# Editing a nanobody against endoribonuclease YbeY

Target, YbeY from Mycoplasmatota: MINHFDLKKVPPSIKEDFSEILKIINQCFSSHFKVKNNLFYELSFVSEKQSLQLNSSLRNKEYVADIISVCLWENAEIITPLLGEIFICSKKIAKDAIKYDVNFWYLLIRMIIHGLLHLLEFDHEQSDAYEYVTLTIQEQIVNKVIKTAKKKIWKNQELLSLLG

Starting nanobody, numbered sequentially: QVQLVESGGGLVQAGGSLRLSCAASGYTFDHTVFGWFRQAPGKEREGVAAMINSDGFTLYADSVKGRFTISRDKGKNTVYLQMDSLKPEDTATYYCAAVRFSPLRRGTDHWGQGTQVTVSS

Structure prediction before any mutation:
């Protein structure tokens, strides 16, 4: 079972529903891969400034990233209980949602699932087959999360508009 | 030893149909995603269609949505690509790939030799 164990600086605008959405993401993600071990990750919200600093220091990139994943395990043959850390810039996601006319929660859910796939090294594969397959798995899990979330009651209006 | 063998390619007129087959041997299908890829002369190889073996979830490239269908015959270990309403721009070598994933472990990919599809105008 893959779970988060620490949430830091959740934006007030999503605070009421975010923890429950994240539980659904963890459940759908864990059941998809049938992981027997109890594995954990950290998830933190960061400012645009912090995102830029992290992206520069960790990835040698000079732009604000919507999500940054830091894998803390080594070698594909060695498994540790802490997968790594995910840093989310919700302000960047919100800007992209407006720019591309897409629901904020949809992008947030996709980015968290994308980050989790990175922590399992799906993006570290060296072939175009792995890249396309990783995208396929991502979209399947997103679909499961949305279907599961539709069965519950939510407070956030933009989340309700995604779930219909 | 995993082996993939494509068949069903050939010459077809625009608007026609072909069905590609990919016979797979030497492994179990657990944690496998099947994909069809194509490479036209002078272009990079691109993903066309993929299917998650366990539940049949599919993803298609925008350029082939509504025209191509990936499917699988579980009893024969064979993956298919039904190609309808073919266009000259679909001309390429088509490759089958099988990708196996294990969480927290390096995955493996296996490729067929390719089969040529030529669509004449």
């Amino acid at each position: 079972m893959i779970n988060h164990f620490d949430l830091k600086k959740v934006p007030p605008s999503i605070k009421e529903d975010f923890s429950e959405i994240l539980k659904i993401i963890n459940q759908c993600f864990s059941s998809h891969f049938k992981v027997k071990n109890n594995l954990f990750y950290e998830l933190s919200f960061v400012s645009e400034k912090q995102s830029l600093q992290l992206n520069s220091s960790l990835r040698n990139k000079e732009y604000v990233a919507d999500i940054i994943s830091v894998c803390l395990w080594e070698n594909a043959e060695i498994i540790t209980p802490l997968l790594g850390e995910i840093f989310i810039c919700s302000k960047k996601i919100a800007k992209d949602a407006i720019k591309y006319d897409v629901n904020f929660w949809y992008l947030l859910i996709r980015m968290i699932i994308h980050g989790l796939l990175h922590l399992l090294e799906f993006d570290h594969e060296q072939s175009d087959a792995y890249e396309y397959v990783t995208l396929t798995i991502q979209e399947q899990i997103v679909n499961k999360v949305i279907k599961t979330a539709k069965k519950k009651i939510w407070k956030n209006q933009e989340l309700l508009s995604l779930l219909g | 030893q995993v082996q993939l063998v494509e068949s069903g390619g050939g010459l077809v007129q625009a608007g026609g149909s072909l069905r590609l087959s990919c016979a797979a041997s030497g492994y179990t299908f657990d944690h496998t995603v099947f994909g069809w890829f194509r490479q036209a002369p002078g272009k990079e190889r691109e993903g066309v269609a993929a299917m998650i073996n366990s539940d049949g979830f599919t993803l298609y490239a925008d350029s082939v949505k509504g025209r191509f269908t990936i499917s699988r015959d579980k009893g024969k270990n064979t993956v298919y690509l039904q190609m309808d309403s073919l266009k000259p721009e679909d001309t390429a070598t088509y490759y089958c790939a099988a990708v196996r994933f294990s969480p927290l472990r390096r995955g493996t990919d296996h490729w067929g030799q390719g089969t040529q599809v030529t669509v004449s105008s």

All structures and outcomes here were computed, and none was measured experimentally.

## CDR2 and the base of CDR3

The first design combined I52L, F57N and D109V, and was predicted to bind far worse than the starting nanobody, the initial reference. Binder Ile52 and Phe57 had covered the target helix around Thr136 and Gln140, while binder Asp109 had hydrogen-bonded to target Ser127. The variant could not be placed reliably, and no single edit could be blamed.

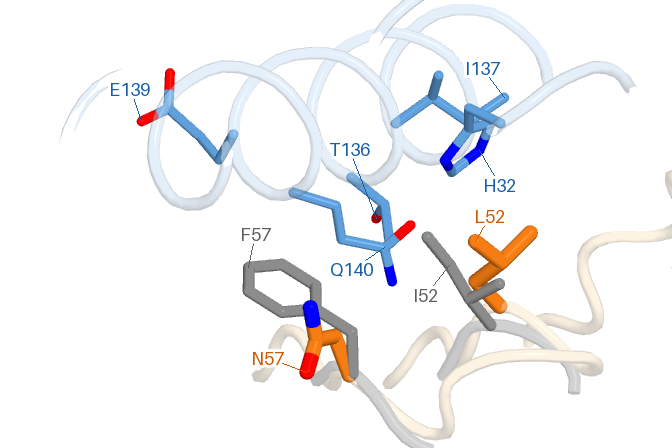
I52L and F57N near target Thr136, Ile137, Glu139 and Gln140, with old side chains gray, new ones orange and target residues blue. Dashes in these pictures mark polar contacts in a single prediction; only those that persist from model to model count as bonds in the text.

The L59R variant was modelled to associate about as readily as the reference, and was not kept. Arginine retained leucine's contacts with target Tyr132, Leu135 and Thr136 and also reached Glu139. Its long aliphatic stem probably stood in for leucine, with no evident gain from the charge.

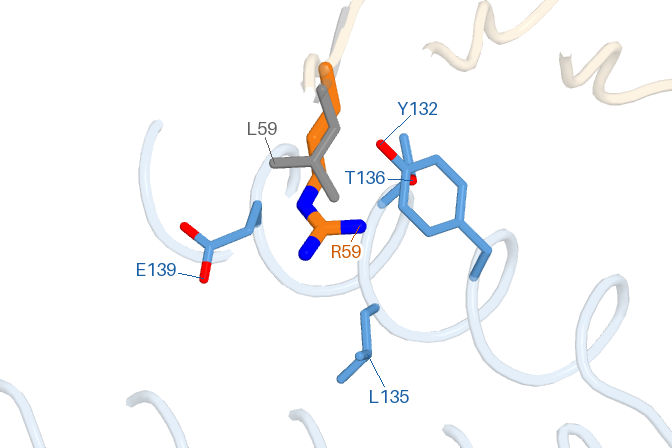
L59R beside target Tyr132, Leu135, Thr136 and Glu139.

## The CDR3 tip

With F101Y, the nanobody was expected to bind more tightly, and this design became the reference. Phenylalanine had rested against target Phe122 and Ile137. Tyrosine kept Ile137, met target Phe33 and hydrogen-bonded to target His32, suggesting that the hydroxyl had found a polar partner at the edge of a hydrophobic patch.

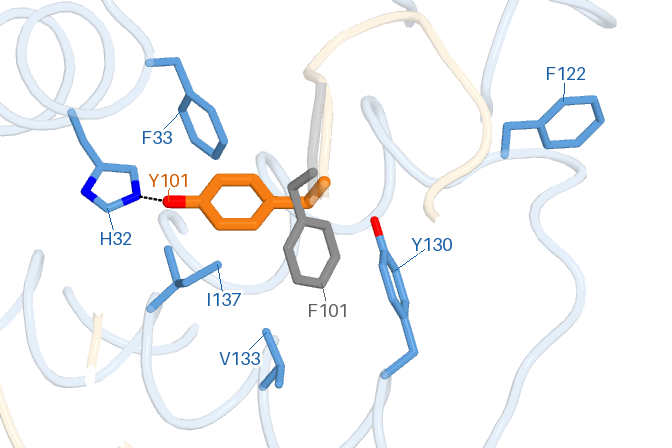
F101Y among target His32, Phe33, Phe122 and Ile137.

P103K hindered predicted binding and was dropped. Proline had sat against target Phe33 and Leu120, whereas lysine brought a positive charge close to target Lys36. Binder Leu104 also lost target Trp73, and binder Leu59 lost target Tyr132. Repulsion and poorer hydrophobic packing plausibly outweighed a new salt bridge from binder Arg106 to target Glu121.

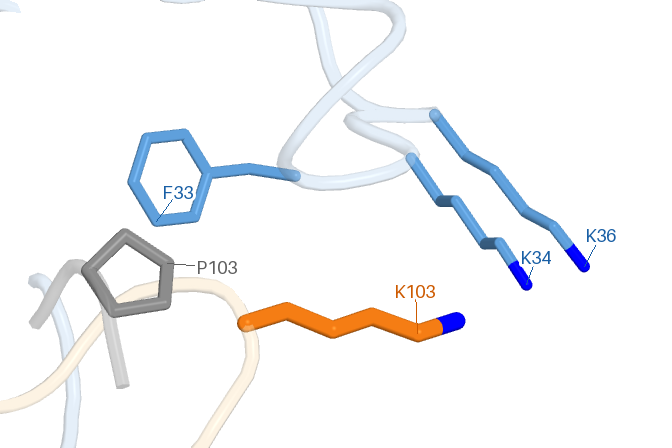
P103K near target Phe33, Lys34 and Lys36, with the old binder laid onto the new pose.

A design carrying P103M, L104M and R106K outperformed the reference in predicted binding and replaced it. Binder Met103 added target Val35 to proline's contacts. Binder Met104 kept target Trp73 and Leu120, added Leu83 and formed a backbone-to-backbone hydrogen bond with Leu120. Binder Lys106 lay against target Gln126, where arginine had lacked a stable partner. Flexible methionines may have fitted this nonpolar surface better, but the edits were not tested separately.

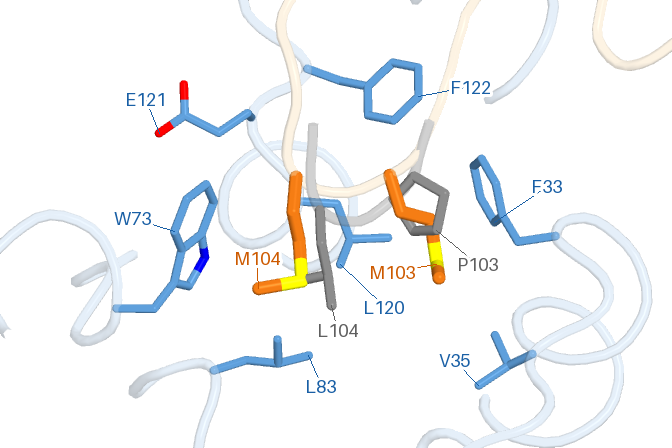
P103M and L104M against target Phe33, Val35, Trp73, Leu83 and Leu120.

## The CDR2 flank and the interface rim

The L59Y variant was computed to associate about as readily as the reference, so leucine stayed. Both side chains touched target Tyr132, Leu135, Thr136 and Glu139. The larger ring thus found no new partner, and binder Phe57 lost its contact with target Thr136.

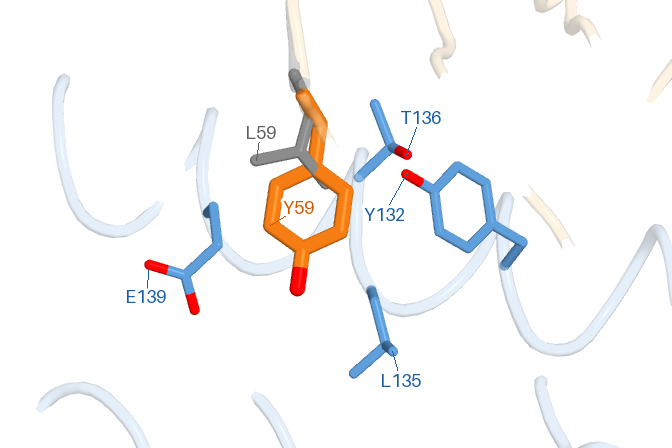
L59Y beside target Tyr132, Leu135, Thr136 and Glu139.

With R105K, binding was expected to be about as tight as before, and the edit was set aside. Arginine had only grazed target Leu120 and Tyr130, and lysine grazed Tyr130 alone. Binder Met104 picked up target Ile78, but exchanging positive residues at this peripheral position apparently mattered little.

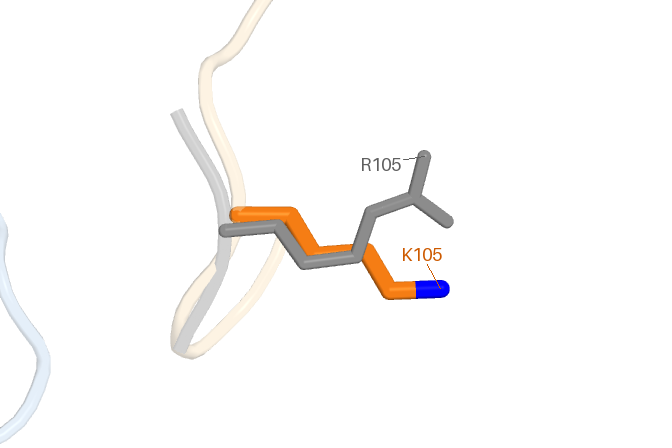
R105K, with no target residue close enough to draw.

F29S, in CDR1, helped predicted binding and was carried forward. Neither phenylalanine nor serine made lasting contact with the target. However, binder Asp30 gained a salt bridge to target Lys34, and binder Tyr101 settled against target His32. Removing the bulky ring may have let CDR1 rearrange to its neighbours' benefit.

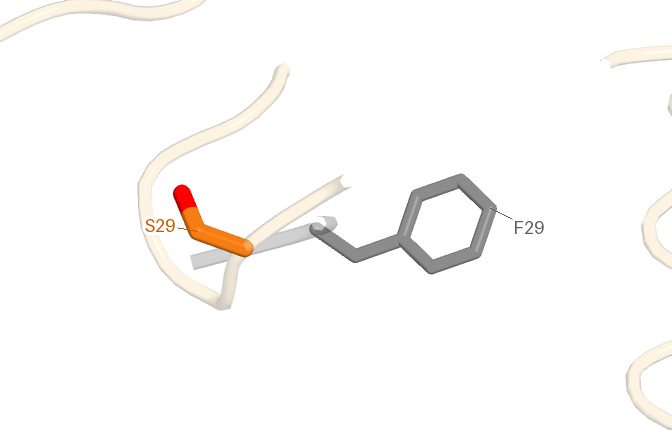
F29S, with no target residue close enough to draw.

## Along CDR3 and across to CDR2

Together, Y101F, M104L and K106R restored three starting residues, and the design underperformed the reference by a wide margin in predicted binding. Binder Phe101 lost the hydrogen bond to target His32, and binder Leu104 no longer reached target Ile78 or Leu83. Binder position 106 skimmed target Gln126 either way. The salt bridge to target Lys34 also vanished. The result agreed with the earlier benefit of tyrosine, without isolating it, and none of the reversions was kept.

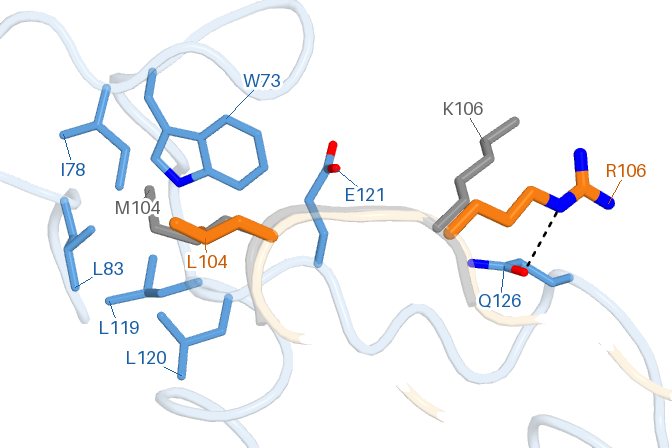
M104L and K106R near target Trp73, Ile78, Leu83, Leu120 and Gln126.

The variant with L59Y, R100G and D109E was modelled to associate more readily and became the reference. Binder Glu109 hydrogen-bonded to target Ser127, which the shorter aspartate had by then only brushed. Binder Gly100 lightly touched target Tyr130, replacing an arginine with no stable contact. Binder Tyr59 kept leucine's partners, while Phe57 again lost target Thr136. Since L59Y alone had been neutral, glutamate's reach or the removal of arginine seemed the likelier cause.

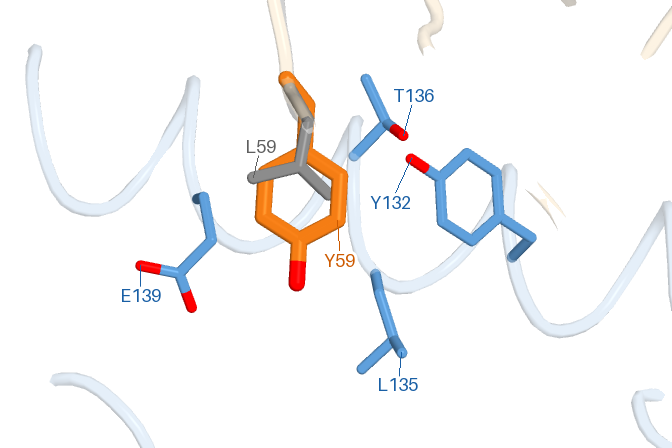
L59Y in the combined design, beside target Tyr132, Leu135, Thr136 and Glu139.

The G100M variant was expected to bind about as tightly as the reference, and glycine was retained. Methionine found no consistent partner, although binder Arg105 gained a contact with target Ala76. Tolerance of such different residues suggested that glycine's flexibility was not essential here.

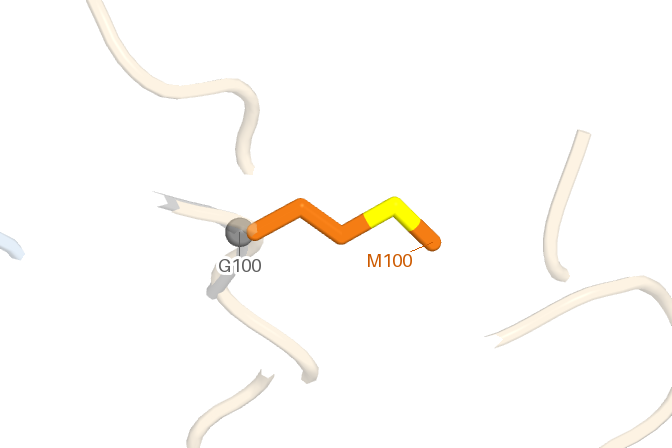
G100M, with no target residue close enough to draw.

The combination of A50N, D55E and Y101R severely hindered predicted binding and was discarded. In the reference, binder Ala50 had fitted against target Tyr132 and Thr136, and binder Asp55 had hydrogen-bonded to target Gln140. No dependable arrangement emerged for the variant. Crowding at binder position 50, or a charge in the largely nonpolar site of binder Tyr101, were possible causes.

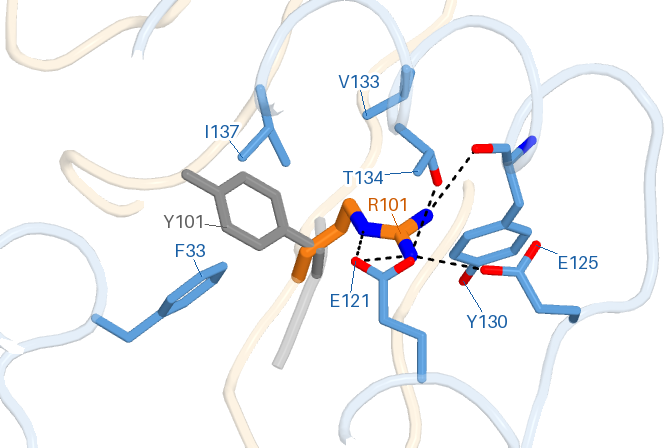
Y101R near target Phe33, Tyr130, Val133 and Ile137.

A design with Y101N, S102R and T108V fell far short of the reference in predicted binding and was dropped. Its placement was too uncertain to read contacts from. Binder Ser102 had only skimmed target Leu120 and Tyr130, and binder Thr108 had lacked a regular partner. Losing the tyrosine ring was therefore a natural suspect, although the bulky new arginine could also have disrupted the loop.

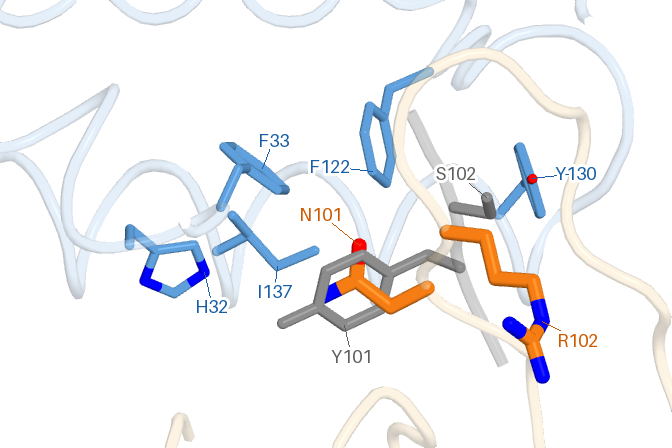
Y101N and S102R near target His32, Phe33, Tyr130 and Ile137.

## CDR2 on the target helix

The variant carrying A50P, Y59F and R105P was computed to associate far less readily, leaving the reference unchanged. Binder Pro50 kept alanine's contacts, and Pro105 leaned on target Trp73. Binder Phe59 made a backbone hydrogen bond to target Tyr132 but lost Leu135 and Thr136. In CDR3, Tyr101 lost target Tyr130, and the backbone hydrogen bonds from Met104 to target Leu120 and Gly107 to target Gln126 disappeared. The rigid prolines may have distorted the backbone, though no edit was isolated.

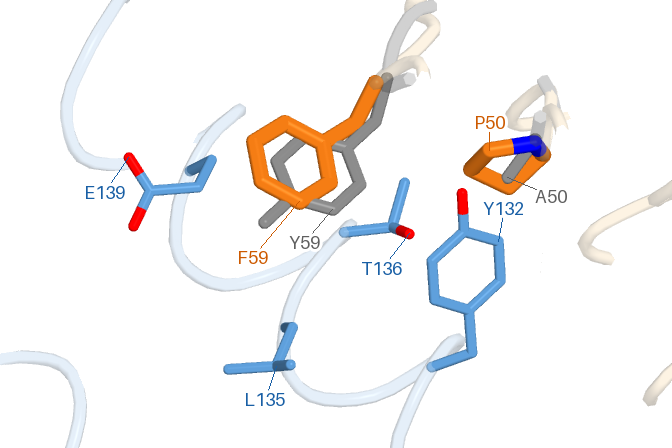
A50P and Y59F beside target Tyr132, Leu135, Thr136 and Glu139.

With F57V, the nanobody was expected to bind far more weakly, and phenylalanine stayed. Its ring had spanned target Glu139, Gln140 and Asn143, whereas valine scarcely reached Gln140. Binder Tyr59 shifted from target Tyr132 to Gln140, binder Ala50 lost target Thr136, and binder His31 lost its hydrogen bond to the backbone of target His32. The broad ring probably helped seat the whole nanobody.

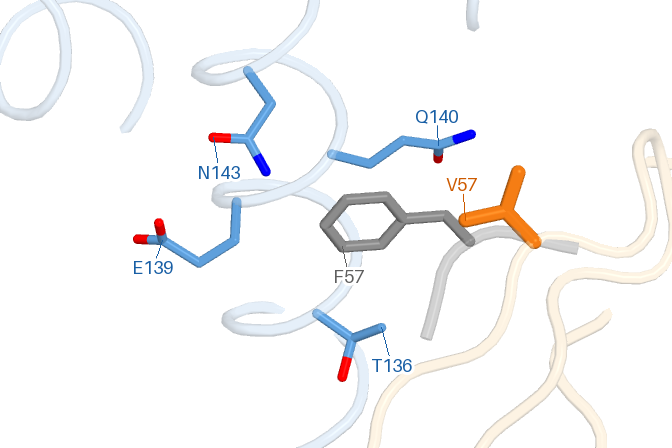
F57V beside target Thr136, Glu139, Gln140 and Asn143.

## The whole interface

The best design carried F29S, L59Y, R100G, F101Y, P103M, L104M, R106K and D109E, and was predicted to bind far better than the starting nanobody.

Final sequence: QVQLVESGGGLVQAGGSLRLSCAASGYTSDHTVFGWFRQAPGKEREGVAAMINSDGFTYYADSVKGRFTISRDKGKNTVYLQMDSLKPEDTATYYCAAVGYSMMRKGTEHWGQGTQVTVSS

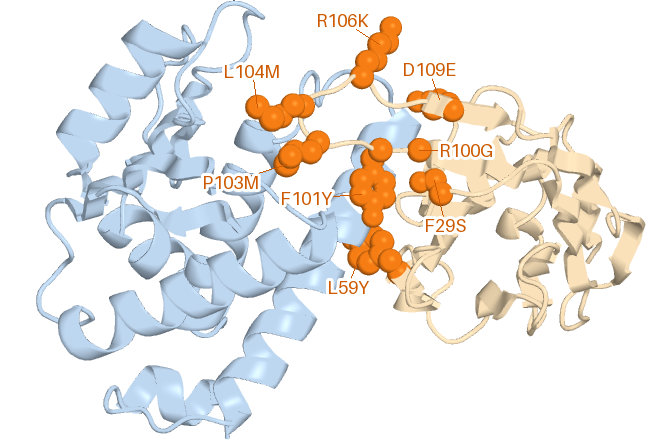
The final complex, with the target pale blue, the binder pale orange and side chains that differ from the start as orange spheres.

The predictions favored two aromatic anchors on the binder, each supported by a single edit: Tyr101, bonding to target His32 beside Phe33 and Ile137, and Phe57, lying across the target helix near Gln140. They also favored serine over phenylalanine at binder position 29. Flexible, nonpolar Met103 and Met104 around target Leu120, Lys106 by target Gln126 and Glu109 reaching target Ser127 were supported only in combinations. Binder Ala50, Ile52 and Asp55 remained on the helix, alongside a framework salt bridge from Arg45 to target Asp128.

Binder position 59 accepted leucine, arginine or tyrosine, 100 accepted glycine or methionine, and 105 accepted arginine or lysine. The predictions disfavored lysine at binder position 103, shrinking Phe57, and combinations that removed the ring at 101 or put prolines at 50 and 105.